# Designing a minibinder for a Herbaspirillum stress tolerance protein

The target is a NirD/YgiW/YdeI family stress tolerance protein from Herbaspirillum.

Target sequence: MLAFAVVFAGATLTTTAFAQYTGPSHKPSIQTVASAAKSADDTHVVLVGVIIAKLRDEHYTFQDGSGKIEIEIDDKHFPTTPISETTQVRIYGKVDKHFGKDATIDVKKVEPF

Starting binder sequence: GYEEYFAIFPYVEFPDGRVLATRAPIEVIVEEGESEEEARRRAEAIARAIREYFEQIPGAIILISALPFRRPLPSQ

In silico complex, binder last:
């Protein structure tokens, strides 16, 4: 093999440093809001749901079937296409926890579907 | 006035990593003379039917729920 470059073009080889890793490859598991809220500080999370309100600059409420959580999305990471409170999105970020405060998510990427 | 409705957001991740998801929700509008709870049950029944269809796929991850929303009625 392979030579997948022939069939679906782009077989492994041309593939380079990031393709060098041949063991299991994992993305962060999709979690629920409830699960993310219980996770340790700096845990990487992927959530699917909706951004239902803007609380203040760069701060929003995110909701899925398990609950709601405050998220922070720097303006540079917010999608340039319009989204509404009913646009389903996938967000990638990190749990941000400080003693005495509810958990929030520091969002690094927002993907509207 | 406002129009109340429930929004259903299907998301299915197949075992091979492909995703089937909707950008816009399936809307279940609270009908005249219907309580919010009655509409919620209709929306949850629809969400359940969709979930059951995809649960036949081994290893699929299914995220689907019916969430309550309101929107202003359009200007007359």
């Amino acid at each position: 093999m392979l030579a997948f470059a022939v069939v679906f073009a782009g077989a492994t080889l041309t593939t380079t440093a990031f393709a060098q890793y041949t063991g299991p490859s994992h993305k962060p598991s999709i979690q629920t809001v409830a699960s993310a809220a219980k996770s340790a500080d700096d845990t990487h999370v992927v959530l699917v749901g909706v951004i239902i309100a803007k609380l203040r600059d760069e701060h929003y409420t995110f909701q899925d079937g398990s609950g709601k959580i405050e998220i922070e999305i720097d303006d540079k990471h917010f999608p340039t296409t319009p989204i509404s409170e009913t646009t389903q999105v996938r967000i990638y970020g990190k749990v941000d926890k400080h003693f005495g405060k509810d958990a929030t998510i520091d969002v690094k990427k927002v993907e509207p579907f | 006035g406002y129009e109340e409705y429930f929004a259903i957001f299907p998301y299915v991740e197949f075992p091979d990593g492909r995703v089937l998801a909707t950008r816009a929700p399936i809307e279940v509008i609270v009908e005249e003379g219907e309580s919010e709870e009655e509409a919620r049950r209709r929306a949850e029944a629809i969400a359940r039917a969709i979930r059951e269809y995809f649960e036949q796929i081994p290893g699929a991850i299914i995220l689907i729920s019916a969430l309550p929303f309101r929107r202003p009625l359009p200007s007359q």

Every structure here is computed, and every binding outcome is inferred from those models, not measured.

## The first strand and the loop beside target Gln88

What does A21G, in a binder loop, do to the starting design?

It is predicted to improve binding. Binder Ala21 rests against target Phe113, whereas glycine only grazes Phe113 and Gln88. The binder shifts: its Phe9 gains a backbone hydrogen bond to target Gln88 and its Thr22 settles against that residue, while its Pro10 and Arg23 lose their bonds there. A smaller, more flexible residue may let the loop sit more comfortably. This design becomes the parent, the best so far and the basis for the next trial.

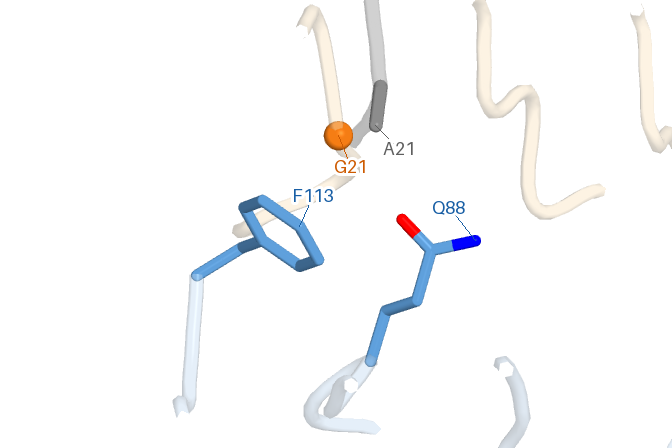
A21G beside target Gln88 and Phe113, with the old side chain in gray, the new one in orange and target residues in blue. The close-ups each come from a single predicted structure, whose polar contacts are dashed; a bond that most other predictions lack is treated as absent in the text.

How does the parent respond to F9Y in strand 1 together with I61F in strand 4?

The pair is predicted to be harmful. Binder Tyr9 keeps phenylalanine's contacts with target Val50, Thr86 and Gln88, but hydrogen-bonds to the Thr86 backbone instead of Gln88. Binder Phe61 reaches target Pro28 and Ile30, where isoleucine has no steady partner. In the shifted pose, binder Glu13 engages target Ser29, but binder Tyr11 loses a hydrogen bond to target Arg90. This trial alone cannot divide the blame, and the parent stays.

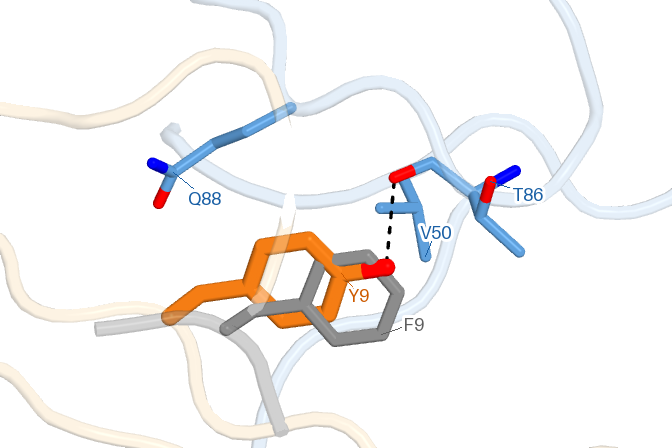
F9Y with target Val50, Thr86 and Gln88.

What happens when F9N puts a small amide in strand 1?

Binding is predicted to be severely impaired. The parent's Phe9 lies against target Val50, Thr86 and Gln88, but with asparagine the binder cannot be placed reliably. A short, polar side chain probably cannot cover this partly nonpolar patch.

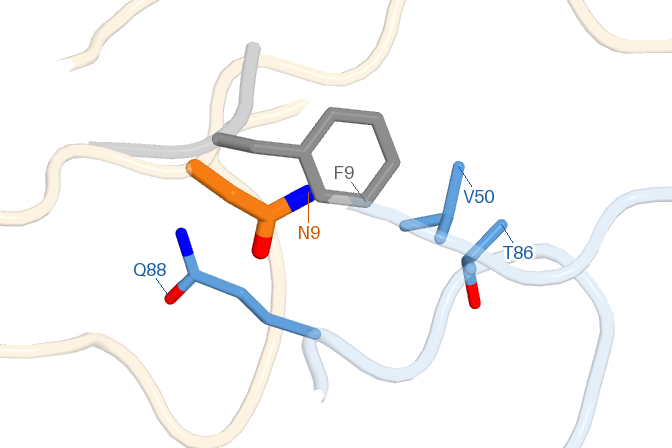
F9N with target Val50, Thr86 and Gln88.

How does F9Y fare on its own?

It is predicted to be harmful in this parent. Binder Tyr9 again bonds to the target Thr86 backbone, and the pose shifts. Binder Arg23 gains contacts with target Pro82, Thr87 and Gln88 but loses its bond to the Phe113 backbone, while binder Val19 slips off target Phe113. The rearrangement may cost more than the new hydrogen bonds return.

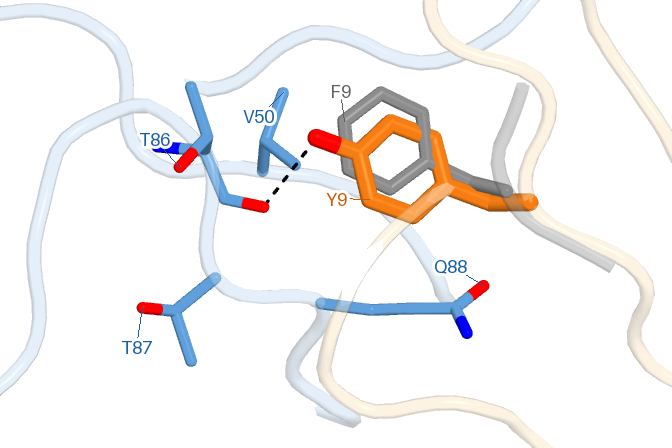
F9Y among target Val50, Thr86, Thr87 and Gln88.

What if F9Y is combined with the loop replacement P25Y?

Together they are predicted to be very harmful. Binder Tyr9 makes the same contacts as before, and Tyr25 lies against target Thr86 just as Pro25 does, though the pose shifts. The result is worse than with F9Y alone, which points to P25Y. The contacts do not show why, but proline's rigidity may help shape the loop.

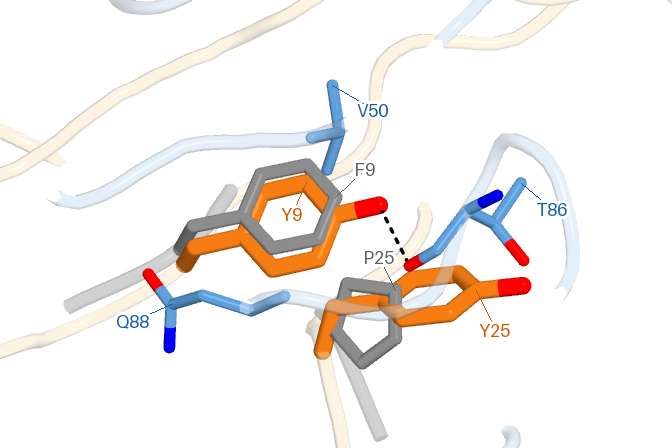
F9Y and P25Y near target Val50, Thr86 and Gln88, with the old binder laid onto the new pose.

What comes of V19W in strand 2 with T22H in the loop?

These replacements are predicted to impair binding greatly. Binder Trp19 keeps valine's contact with target Phe113 and adds Arg90. Binder His22 retains the backbone bond to target Gln88 but loses threonine's close fit against it. The binder moves, and its Leu63 leaves target Val48. The extra bulk may unseat it, although neither replacement is tested separately.

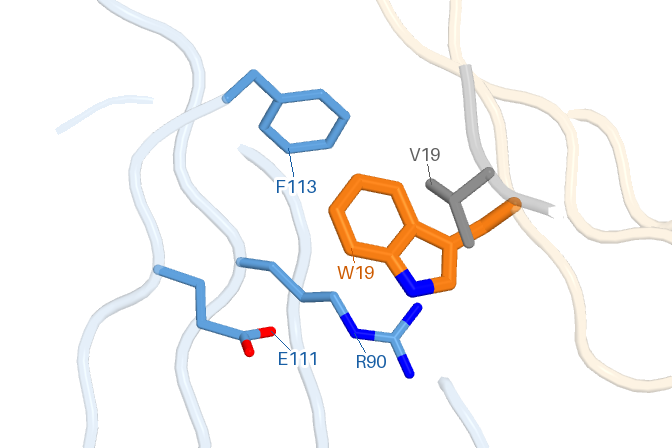
V19W beside target Arg90, Glu111 and Phe113.

## The fourth strand and the target loops

What is the effect of I61F and S65T, both in strand 4?

The pair is predicted to be helpful. Unlike isoleucine, binder Phe61 reaches target Pro28 and Ile30, nonpolar partners well suited to a ring. Binder Ser65 only brushes target Gly65, whereas threonine fits against Asp64 and Gly65 and hydrogen-bonds to the Gly65 backbone. The pose shifts, bringing binder Glu13 against target His26 and Pro28, and binder Pro10 takes over from Phe9 in bonding to target Gln88. Either replacement or both could be responsible, and both join A21G in the new parent.

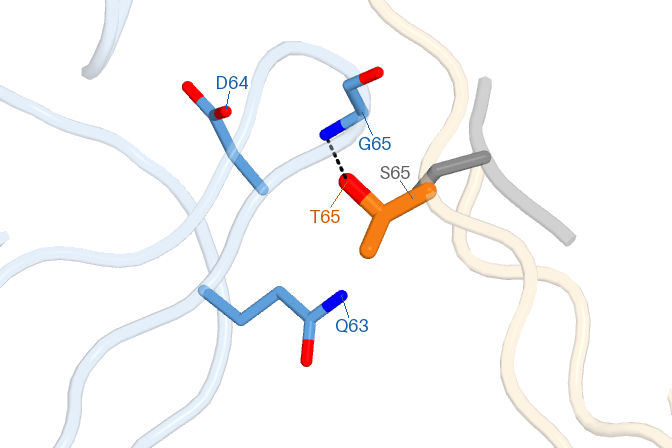
S65T with target Gln63, Asp64 and Gly65.

How do F14N in strand 1 and L67D in strand 4 affect this parent?

They are predicted to be highly harmful, and no dependable complex emerges. In the parent, binder Phe14 scarcely meets target His26, while Leu67 leans on target Gln63. Aspartate may bring a poorly accommodated charge into the interface, or losing Phe14 may weaken the binder's own fold. The trial cannot separate these possibilities.

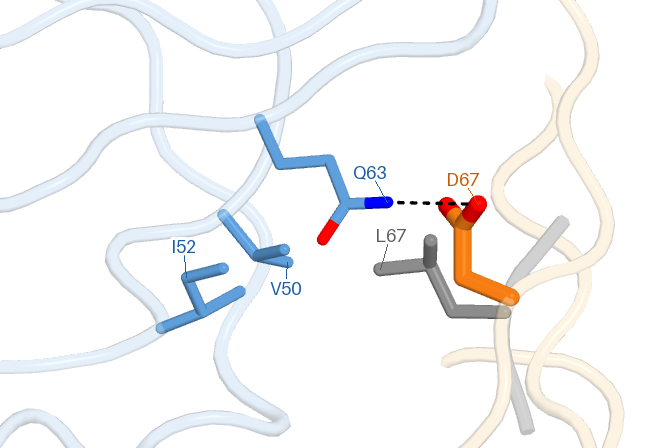
L67D near target Val50, Ile52 and Gln63.

## The first strand at target Thr86 and Gln88

What follows from P10G in strand 1?

It is predicted to impair binding sharply. Binder Gly10 makes a backbone hydrogen bond to target Gln88, as proline does, yet the binder adopts a different pose. Proline restricts the backbone and glycine frees it, so Pro10 may matter mainly for the shape it holds.

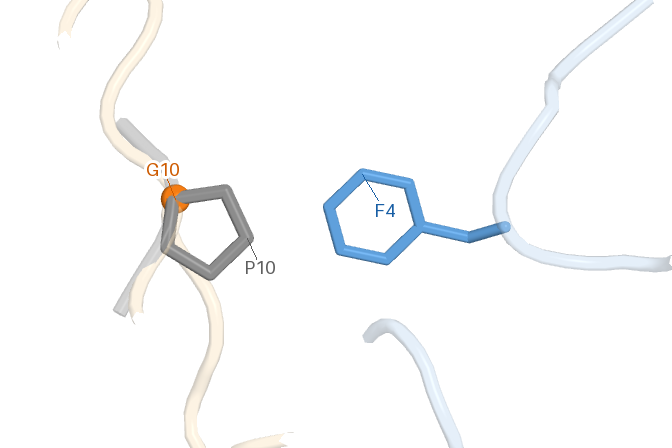
P10G with target Phe4, with the old binder laid onto the new pose.

What does F9Y do in the parent carrying A21G, I61F and S65T?

Here it is predicted to improve binding. Binder Tyr9 keeps the ring's contacts with target Val50, Thr86 and Gln88 and adds the hydrogen bond to the Thr86 backbone. Binder Leu67 gains target Val50, while binder Pro10 and Pro25 lose their links to target Gln88 and Thr86, respectively.

Unlike in the earlier F9Y trials, the pose holds, and position 9 has no backbone bond to target Gln88 to give up. The strand 4 replacements may already have seated the binder where the hydroxyl fits. F9Y is carried into the parent.

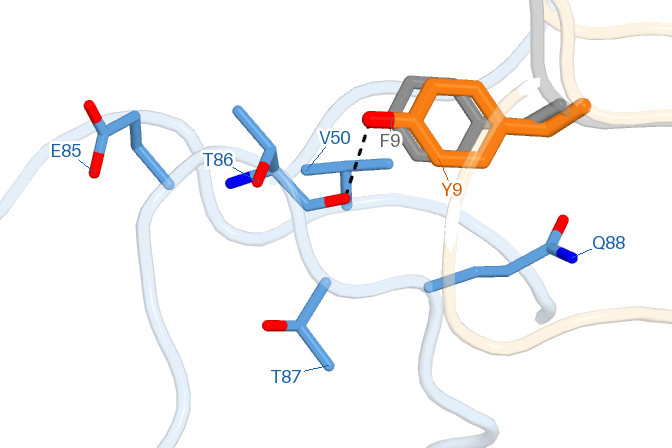
F9Y with target Val50, Glu85, Thr86, Thr87 and Gln88.

## Side chains across the two strands

How does T65V, which trades a hydroxyl for a methyl in strand 4, turn out?

It is predicted to be very harmful. Binder Thr65 nestles against target Asp64 and Gly65 and bonds to the Gly65 backbone, while the valine variant has no trustworthy placement. Because the two side chains are so alike in shape, the hydroxyl is the likely missing ingredient.

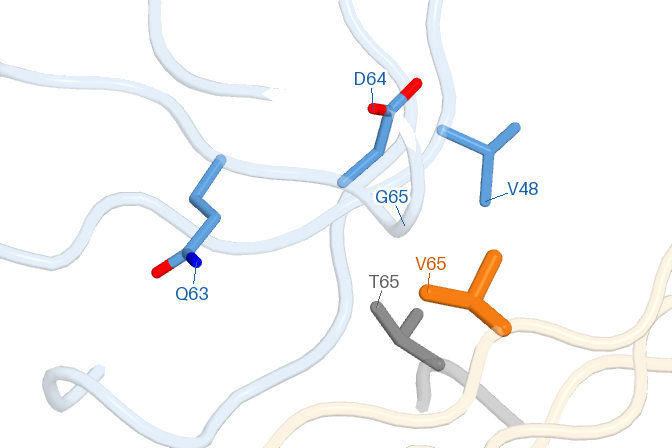
T65V near target Val48, Gln63, Asp64 and Gly65.

What happens with F14M in strand 1 and F61V in strand 4?

Predicted binding is strongly impaired, and the binder's position becomes uncertain. Valine is probably too short to reach target Pro28 and Ile30 as Phe61 does, consistent with isoleucine's lack of steady contact. However, binder Phe14, which only skims target His26, is also replaced, so the loss cannot be assigned to position 61 alone.

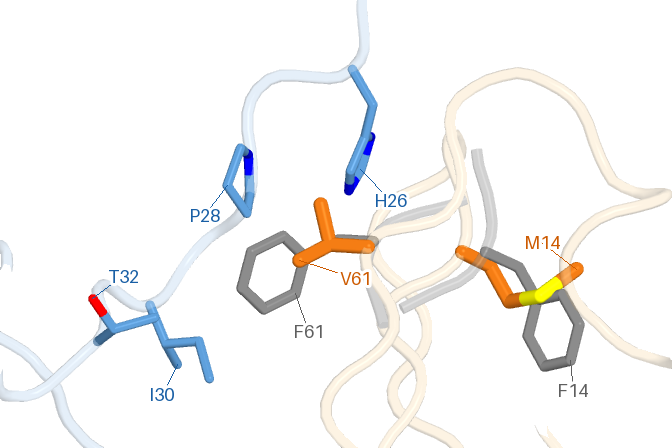
F61V and F14M near target His26, Pro28, Ile30 and Thr32, with the variant laid onto the earlier design's pose.

How does the binder fare with Y9I and Y11A in strand 1?

The combination is predicted to be severely harmful, leaving no convincing bound arrangement. In the parent, binder Tyr9 covers target Val50, Thr86 and Gln88, and binder Tyr11 covers target Ile30, Val48 and Phe113. Removing both rings probably sacrifices much buried nonpolar surface, though the share due to each is unknown.

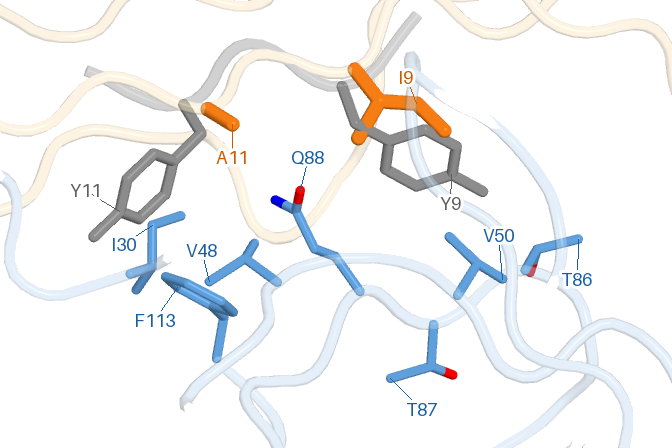
Y9I and Y11A near target Ile30, Val48, Val50, Thr86, Gln88 and Phe113, with the variant laid onto the earlier design's pose.

What about Y9M alone?

It is predicted to impair binding greatly. Binder Met9 still touches target Val50 and makes a backbone bond to Gln88, but loses tyrosine's snug fit against target Thr86 and Gln88 and its bond to Thr86. Binder Glu13 also gives up contact with target Pro28 and hydrogen bonds to Ser29, forming a salt bridge with target Arg90. Position 9 seems to need a broad ring as well as nonpolar character.

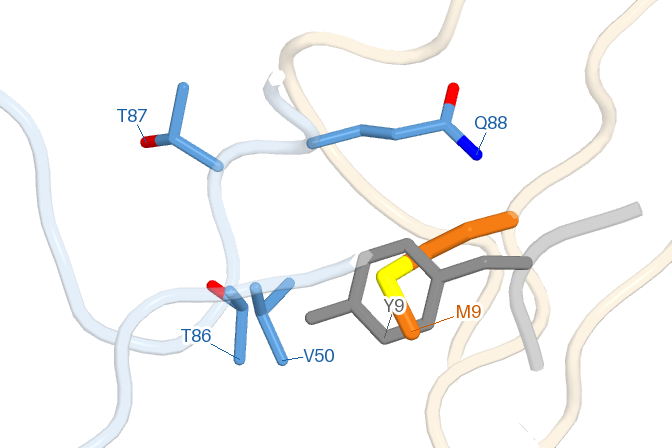
Y9M with target Val50, Thr86, Thr87 and Gln88.

## Polar contacts with target Gln88 and Ser29

What does T22F do in the binder loop?

The replacement is predicted to be highly harmful. Binder Phe22 preserves threonine's backbone bond to target Gln88, while binder Thr65 loses its close fit against target Gly65. That small change does not readily explain so large an effect. Together with the T22H trial, it suggests that rings suit this loop position poorly.

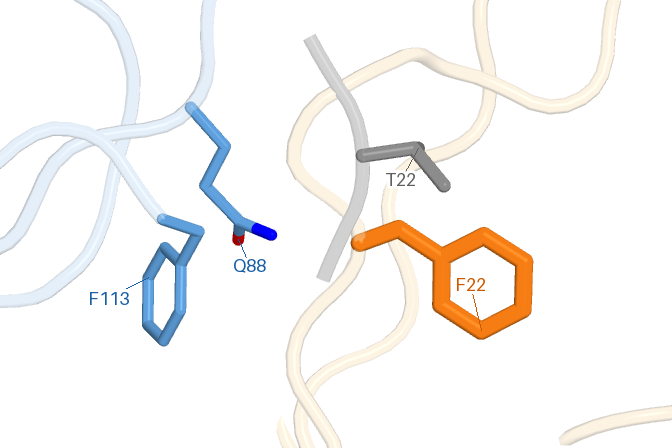
T22F beside target Gln88 and Phe113.

What is the outcome of E13Y in strand 1?

Binding is predicted to be badly impaired. Binder Glu13 hydrogen-bonds to target His26 and to both the side chain and backbone of Ser29, while lying along Pro28. With tyrosine, the model settles on no reliable complex. A bulky ring with a single hydroxyl probably cannot reproduce the carboxylate's network.

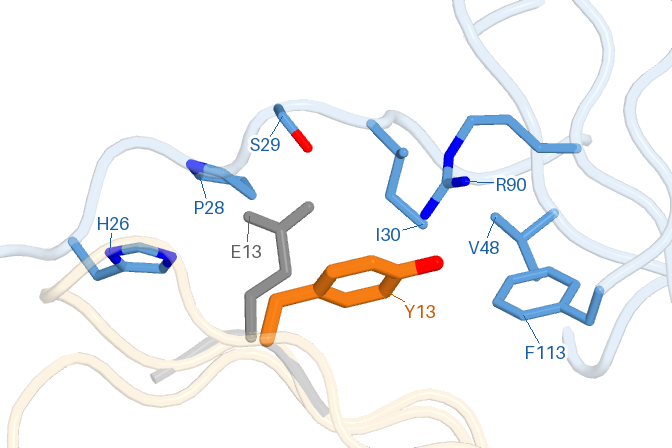
E13Y near target His26, Pro28, Ser29 and Ile30, with the variant laid onto the earlier design's pose.

## The whole interface

The best design carries F9Y, A21G, I61F and S65T, which together are predicted to improve binding greatly over the start.

Final binder sequence: GYEEYFAIYPYVEFPDGRVLGTRAPIEVIVEEGESEEEARRRAEAIARAIREYFEQIPGAFILITALPFRRPLPSQ

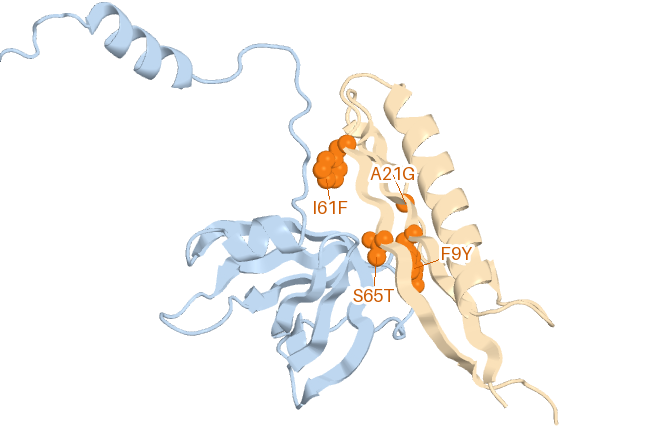
The final complex, with the target in pale blue, the binder in pale orange and side chains that differ from the start as orange spheres.

The predictions favor aromatic rings over the target's nonpolar patches: binder position 9 on target Val50, Thr86 and Gln88, binder Tyr11 on target Ile30, Val48 and Phe113, and binder Phe61 on target Pro28 and Ile30. Of these, only position 9 is tested alone, and there tyrosine beats phenylalanine only once Phe61 and Thr65 are present.

They also favor well-placed polar groups, with binder Glu13 facing target His26 and Ser29 and binder Thr65 bonding to the target Gly65 backbone. The binder loop holds target Gln88 through the backbones of Thr22 and Arg23, and does better with glycine than alanine at 21. Binder Leu63, Leu67 and Phe69 complete the modelled contact along strand 4.

The models argue against nonaromatic residues at binder position 9, valine at 65, rings at 13 or 22, and loss of Pro10 or probably Pro25. Paired trials also advise caution about replacing Phe14, enlarging Val19, shortening Phe61 or putting a charge at 67.